The target is a phosphoribulokinase/uridine kinase domain-containing protein from Eurotiales.

Target sequence: MDAVYAQVVESIYSRAIIHDKPRFLVAIAGAPGSGKTTLANALTERLNAMPASIRRHTVCVPMDGFHLSRAELDQLPNRKEAYVRRGAPWTFDVSGFIMFVQRLRKWAEKDTSPFHNQTTPPPSPSSSEILHAPSFDHEKKDPVTDGISITPDTSIIILEGNYLLLDELQWRDVASMVDYRVFVEADLQVARERVAKRHVLAGIEPTLDDGFRRVDQNDFLNAQTISERRLPADLVINGTPEHQSKDN

Starting minibinder: RRRRRRKLRELLDFLREFFNNGFIPFDSLSDSFEDAFSELSGASFDSFPGFKSPDELFDFFERLIE

Nothing here was measured: every structure and every effect on binding is a computed prediction.

Does Phe18→Met gain or lose predicted affinity relative to the starting design?

Result: It gains. In the binder's first helix, Phe18 lies against the target's Ala6, Val9, Glu10 and Met50, while methionine reaches only Ala6 and Val9. The lost contacts do not explain the gain, though a flexible chain may fit this patch more comfortably than a ring. This variant becomes the working design.

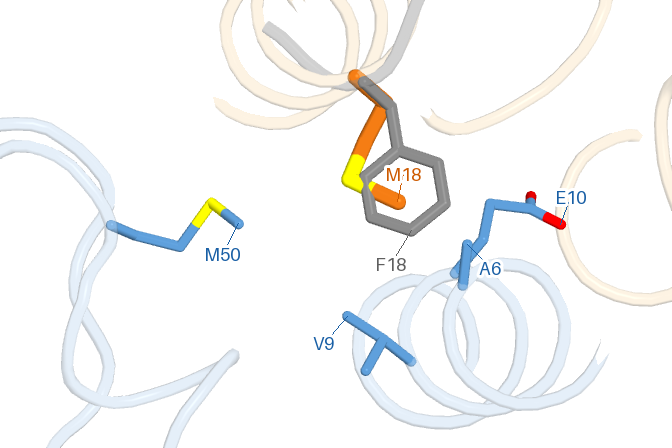
Phe18→Met beside the target's Ala6, Val9, Glu10 and Met50, with the old side chain gray, the new one orange and target residues blue. These views use one predicted model apiece and draw its polar contacts as dashes; some don't hold up in repeat predictions, and the text doesn't count them.

Judge Glu10→Pro in the binder: does predicted binding drop?

Result: Yes, steeply. This first-helix glutamate hydrogen-bonds to the target's Tyr13, touches Ile17 and forms a salt bridge with Arg56. With proline, the model finds no reliable placement. Proline lacks the charge and probably distorts the helix too, so glutamate stays.

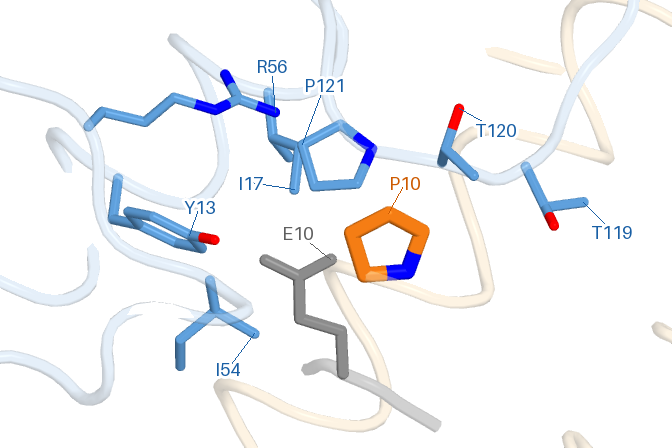
Binder Glu10→Pro near the target's Tyr13, Ile17 and Arg56.

Is Asp13→Tyr expected to bind worse than the working design?

Result: Yes, far worse. Asp13, also in the first helix, only grazes the target's Ile54, yet the variant cannot be placed with confidence. So slight a contact does not account for the loss, and the substitution is dropped.

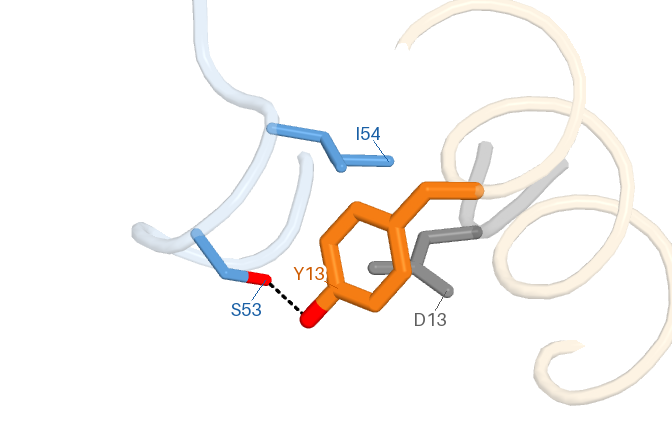
Asp13→Tyr near the target's Ser53 and Ile54.

In which direction does Phe14→Leu push predicted binding?

Result: Downward. Phe14 extends from the first helix to the target's Val9, Glu10, Tyr13, Met50 and Ile54. Leucine misses Val9, and the binder's Glu17 loses Ile54. The smaller side chain seems to fill this largely hydrophobic site less well, so phenylalanine remains.

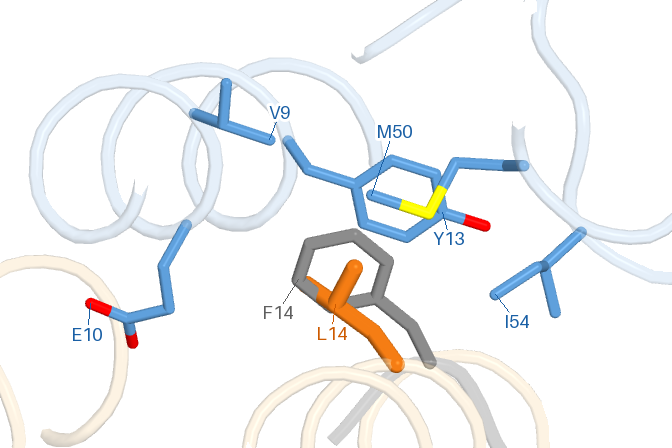
Phe14→Leu among the target's Val9, Glu10, Tyr13, Met50 and Ile54.

Would Leu11→Asn change how the binder is predicted to bind?

Result: Yes, it binds much more weakly in the model. Leu11, in the first helix, rests against the target's Ser14 and Ile17, whereas asparagine leaves the binding arrangement uncertain. A polar amide is probably a poor neighbor for that isoleucine, and it is not kept.

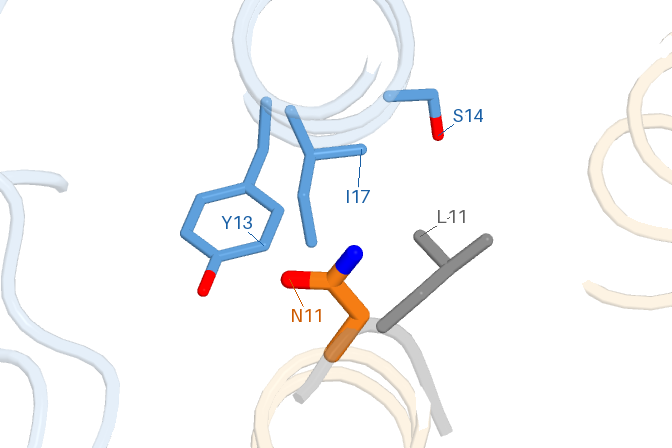
Leu11→Asn, overlaid on the earlier design's pose, with the target's Tyr13, Ser14 and Ile17.

Does Leu11→Ile gain or lose predicted affinity?

Result: It loses a great deal. Isoleucine still meets the target's Ser14 but no longer Ile17. It is as hydrophobic as leucine but branches nearer the backbone, which suggests that shape matters here too. Leucine stays.

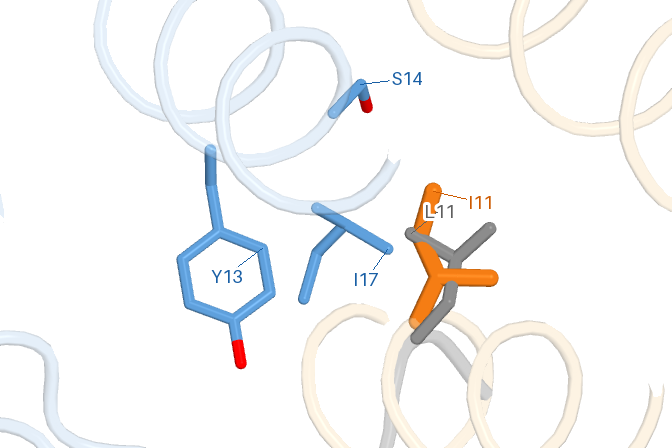
Leu11→Ile beside the target's Tyr13, Ser14 and Ile17.

Consider Phe14→Tyr: does computed binding fall?

Result: Yes, sharply. The ring's contacts, including those with the target's Val9, Met50 and Ile54, give way to an unresolved complex. Tyrosine adds only a hydroxyl, so the site may lack room or a hydrogen-bond partner for it. The working design is unchanged.

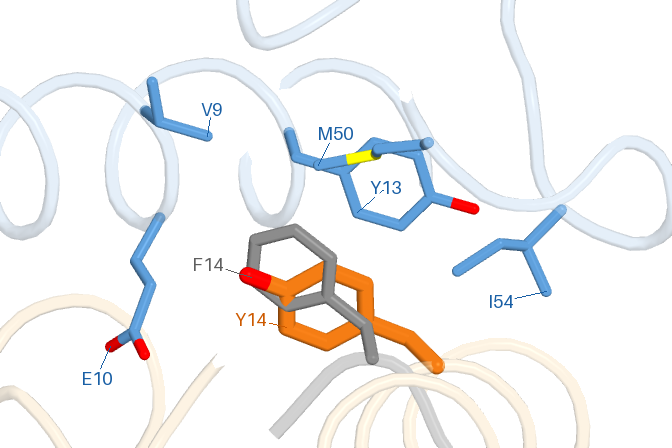
Phe14→Tyr among the target's Val9, Glu10, Tyr13, Met50 and Ile54.

Is Glu17→Phe predicted to bind worse?

Result: No, better. Both side chains reach from the first helix to Pro51 and Ile54 in a target loop. The partners are the same, but a ring plausibly suits their nonpolar surfaces better than a carboxylate does. Phe17 joins Met18 in the working design.

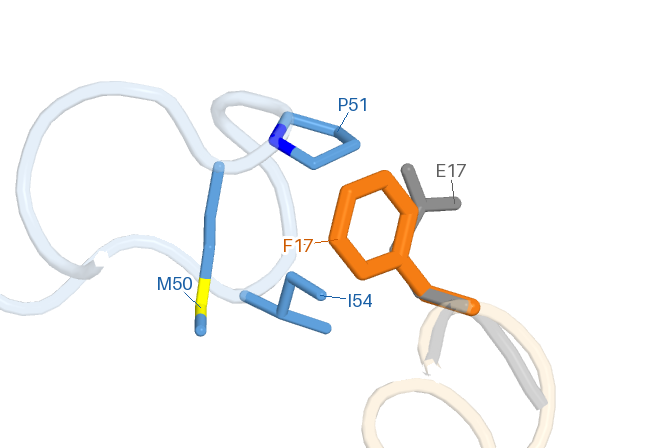
Glu17→Phe beside the target's Met50, Pro51 and Ile54.

Which way does Leu29→Ala/Ser32→Thr/Asp35→Ser/Leu57→Phe move predicted binding?

Result: Upward. In the binder's second helix, Ser32 touches the target's Ser11 and hydrogen-bonds to Arg15, while Thr32 instead touches and hydrogen-bonds to the target's Glu10. Ala29 newly brushes that glutamate, Ser35 gives up a faint contact with Arg15, and position 57, in the third helix, has no steady target contact either way.

Elsewhere, the binder's Lys7 gains a hydrogen bond to the backbone of the target's His19, and Leu11 and Leu15 gain contacts with the target's Ser14 and Glu10, respectively. The binder's Ser30 loses its bond to that glutamate, and Ala36 leaves Ser14. The interface appears to resettle, and no single substitution can be credited. All four are carried forward.

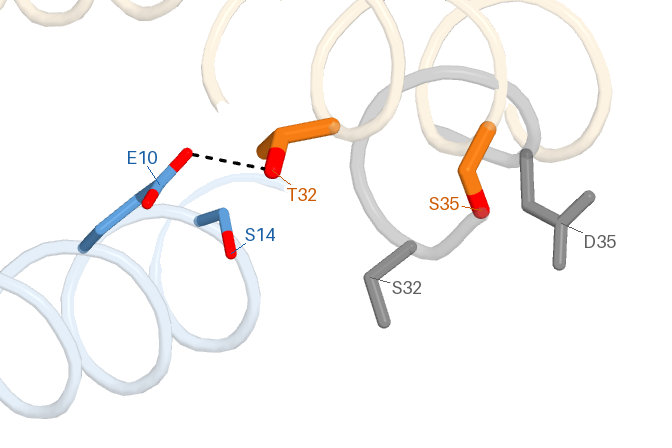
Ser32→Thr/Asp35→Ser near the target's Glu10 and Ser14, with the old binder overlaid on the new pose.

Would Leu11→Phe/Ile24→Val/Ala29→Leu/Leu40→Ile alter predicted binding?

Result: Yes, it becomes far weaker. Phe11 adds the target's Tyr13 to its neighbors, and Ile40, in the second helix, keeps the target's Ile18. However, Val24, in a binder loop, loses the target's Ala6, and the binder's Leu15, Ser28, Thr32 and position 29 all lose contacts or hydrogen bonds with the target's Glu10. That disruption may outweigh the added packing. The set is discarded.

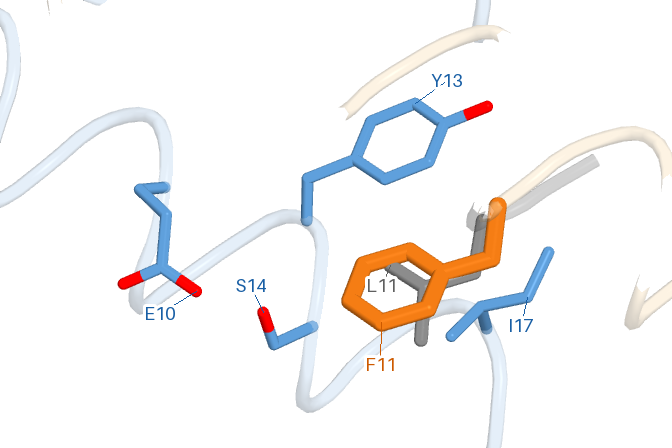
Leu11→Phe beside the target's Glu10, Tyr13, Ser14 and Ile17.

Does Lys7→Phe/Phe14→Lys/Thr32→Asn/Leu40→Phe gain or lose computed affinity?

Result: It loses heavily. The original residues engage the target's His19 backbone, the hydrophobic site around Met50, Glu10 and Ile18, respectively, but the variant has no dependable docking position. A charge at binder position 14 is a likely problem, though this trial cannot isolate it. None is kept.

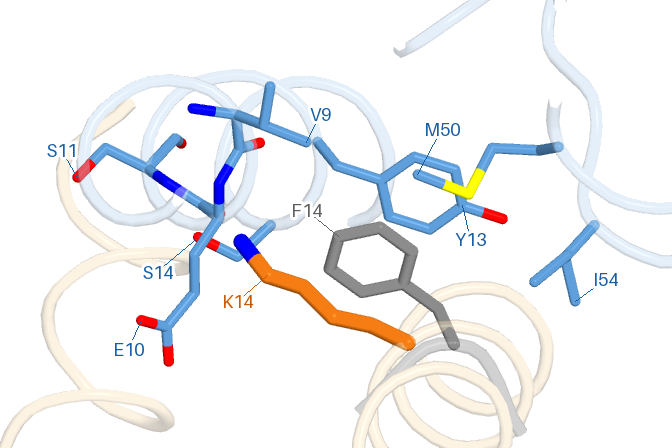
Phe14→Lys, overlaid on the earlier design's pose, among the target's Val9, Tyr13, Met50 and Ile54.

Take Glu10→Ile/Leu15→Val/Met18→Phe/Ala29→Leu in the binder: does predicted binding drop?

Result: Yes, a long way. Ile10 touches the target's Tyr13 and Ile17 but forfeits the hydrogen bond to Tyr13 and the salt bridge to Arg56. Phe18 regains the target's Glu10 and Met50, while the binder's Phe17 loses Met50. Binder positions 15, 28, 29 and 32 all let go of the target's Glu10. The missing polar bonds may be responsible, and the working design stands.

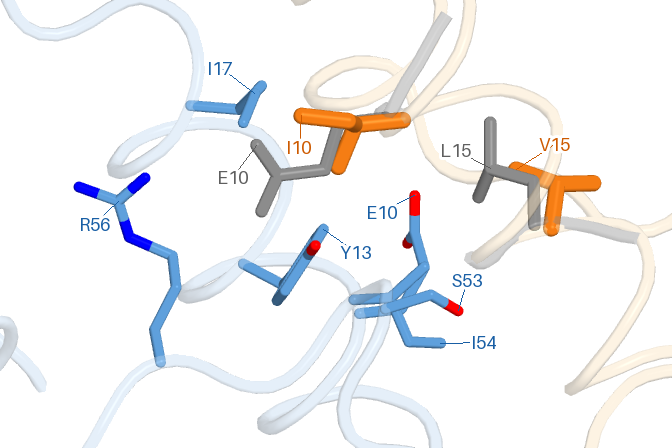
Binder Glu10→Ile/Leu15→Val near the target's Glu10, Tyr13, Ile17 and Arg56.

Is Phe14→Val/Phe23→Gly/Thr32→Glu/Glu39→Lys expected to bind worse?

Result: Yes, much worse. Val14 falls short of the target's Val9 and Glu10, and Gly23, in the binder's loop, loses a light touch on Ala6. Glu32 trades the target's Glu10 for hydrogen bonds to Ser11 and Tyr180. Lys39, in the second helix, cannot keep the salt bridge with the target's Arg15, and the binder's Lys7 and Ser28 lose their hydrogen bonds. The new contacts apparently fail to compensate, so the set is rejected.

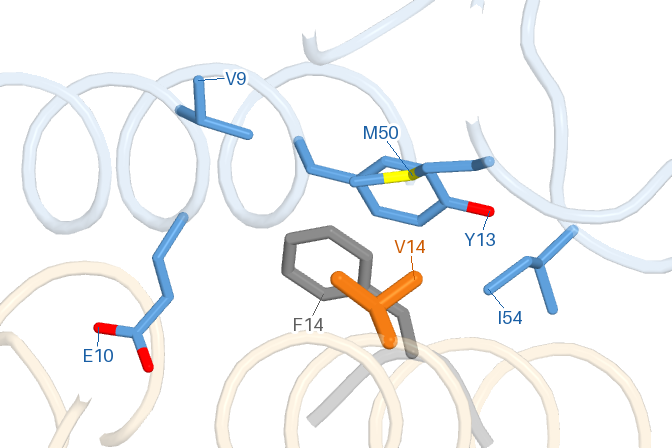
Phe14→Val among the target's Val9, Glu10, Tyr13, Met50 and Ile54.

In which direction does Phe14→Tyr/Leu15→Glu/Ala29→Gln/Leu40→Tyr push computed binding?

Result: Far downward, with no trustworthy complex emerging. Tyr14 alone already has this effect, so the others cannot be judged, although Glu15 puts a negative charge where leucine meets the target's Glu10. Nothing is carried forward.

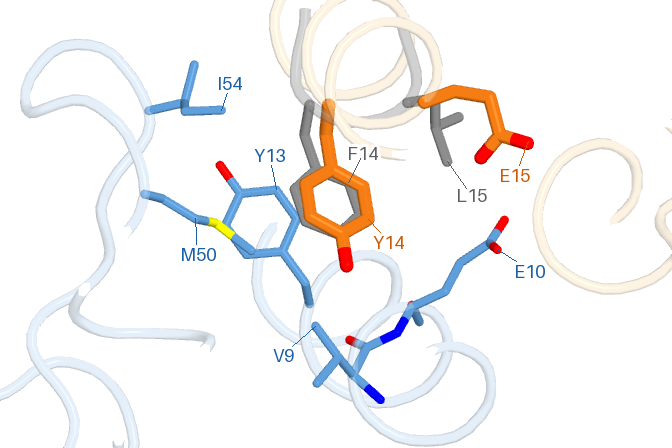
Phe14→Tyr/Leu15→Glu near the target's Val9, Glu10, Tyr13, Met50 and Ile54.

Would Glu39→Phe make any difference to predicted binding?

Result: Yes, it weakens greatly. Phenylalanine keeps the contact with the target's Ile18 but loses the salt bridge to Arg15. The binder's Ser30 and Thr32 gain contacts, yet Lys7 loses its bond to the target's His19, and Leu15 and Ile24 leave the target's Glu10. The charge pair may help hold the binder in register, and glutamate is retained.

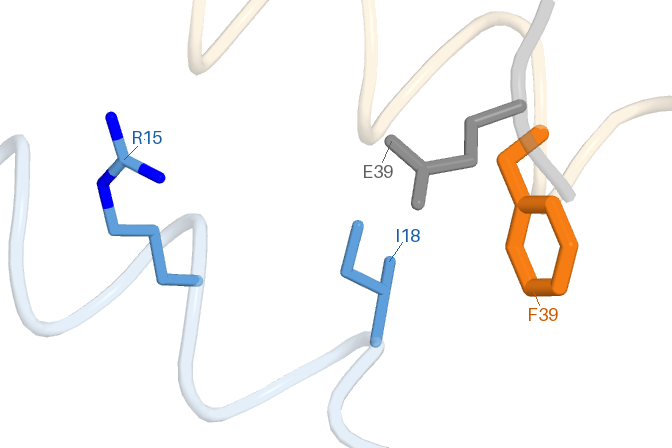
Glu39→Phe beside the target's Arg15 and Ile18.

Does Lys7→Arg/Asp13→Leu/Phe14→His/Ser28→Ala gain or lose predicted affinity?

Result: It loses substantially, and its placement is uncertain. His14 brings a polar ring to a largely hydrophobic site, and Ala28 lacks the hydroxyl that bonds to the target's Glu10. Their effects cannot be separated from those of Arg7, replacing the partner of the target's His19, or Leu13, near its Ile54. The set is dropped.

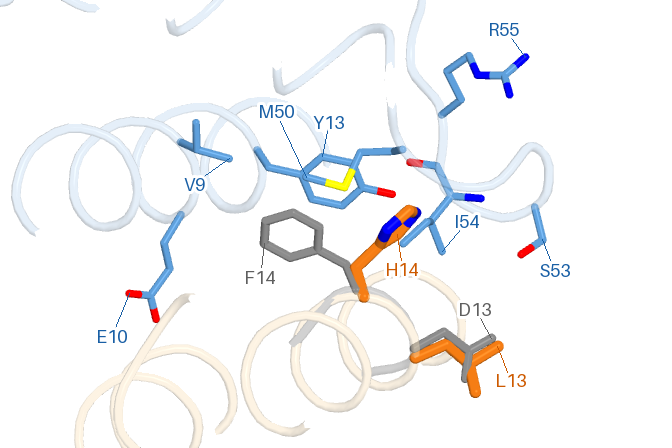
Phe14→His/Asp13→Leu, overlaid on the earlier design's pose, near the target's Val9, Tyr13, Met50 and Ile54.

The best design overall carries Glu17→Phe/Phe18→Met/Leu29→Ala/Ser32→Thr/Asp35→Ser/Leu57→Phe. It is predicted to bind far better than the starting design, with a confidently modelled interface.

Final sequence: RRRRRRKLRELLDFLRFMFNNGFIPFDSASDTFESAFSELSGASFDSFPGFKSPDEFFDFFERLIE

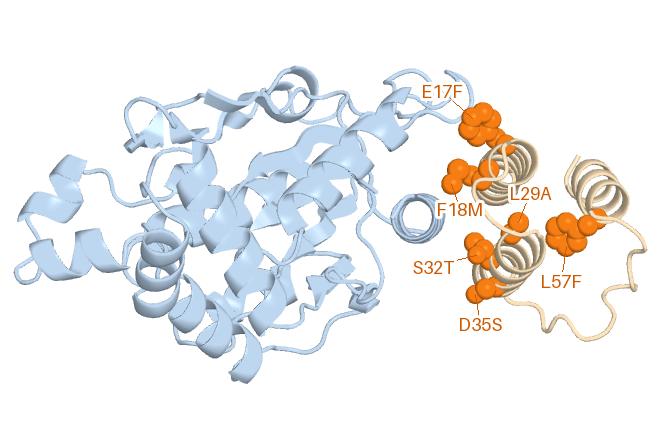
The final complex, with the target pale blue, the binder pale orange and side chains that differ from the start shown as orange spheres.

Against this target, the predictions favor a hydrophobic core with closely fitted shapes: the binder's Phe14 among the target's Val9, Tyr13, Met50 and Ile54, Phe17 on the Met50, Pro51 and Ile54 loop, Met18 against Ala6 and Val9, and Leu11 against Ser14 and Ile17. The binder's Ile24 and Leu40 extend this packing to the target's Ala6 and Ile18.

Around that core, they favor glutamates at binder positions 10 and 39, paired with the target's Arg56 and Arg15. The best design also offers Ser28 and Thr32 hydroxyls to the target's Glu10, and Lys7 to its His19 backbone, though these are never tested singly. The predictions argue against proline at binder position 10, tyrosine at 13, polar or differently branched replacements for Leu11, smaller or more polar replacements for Phe14, and trading the Glu39 salt bridge for hydrophobic bulk.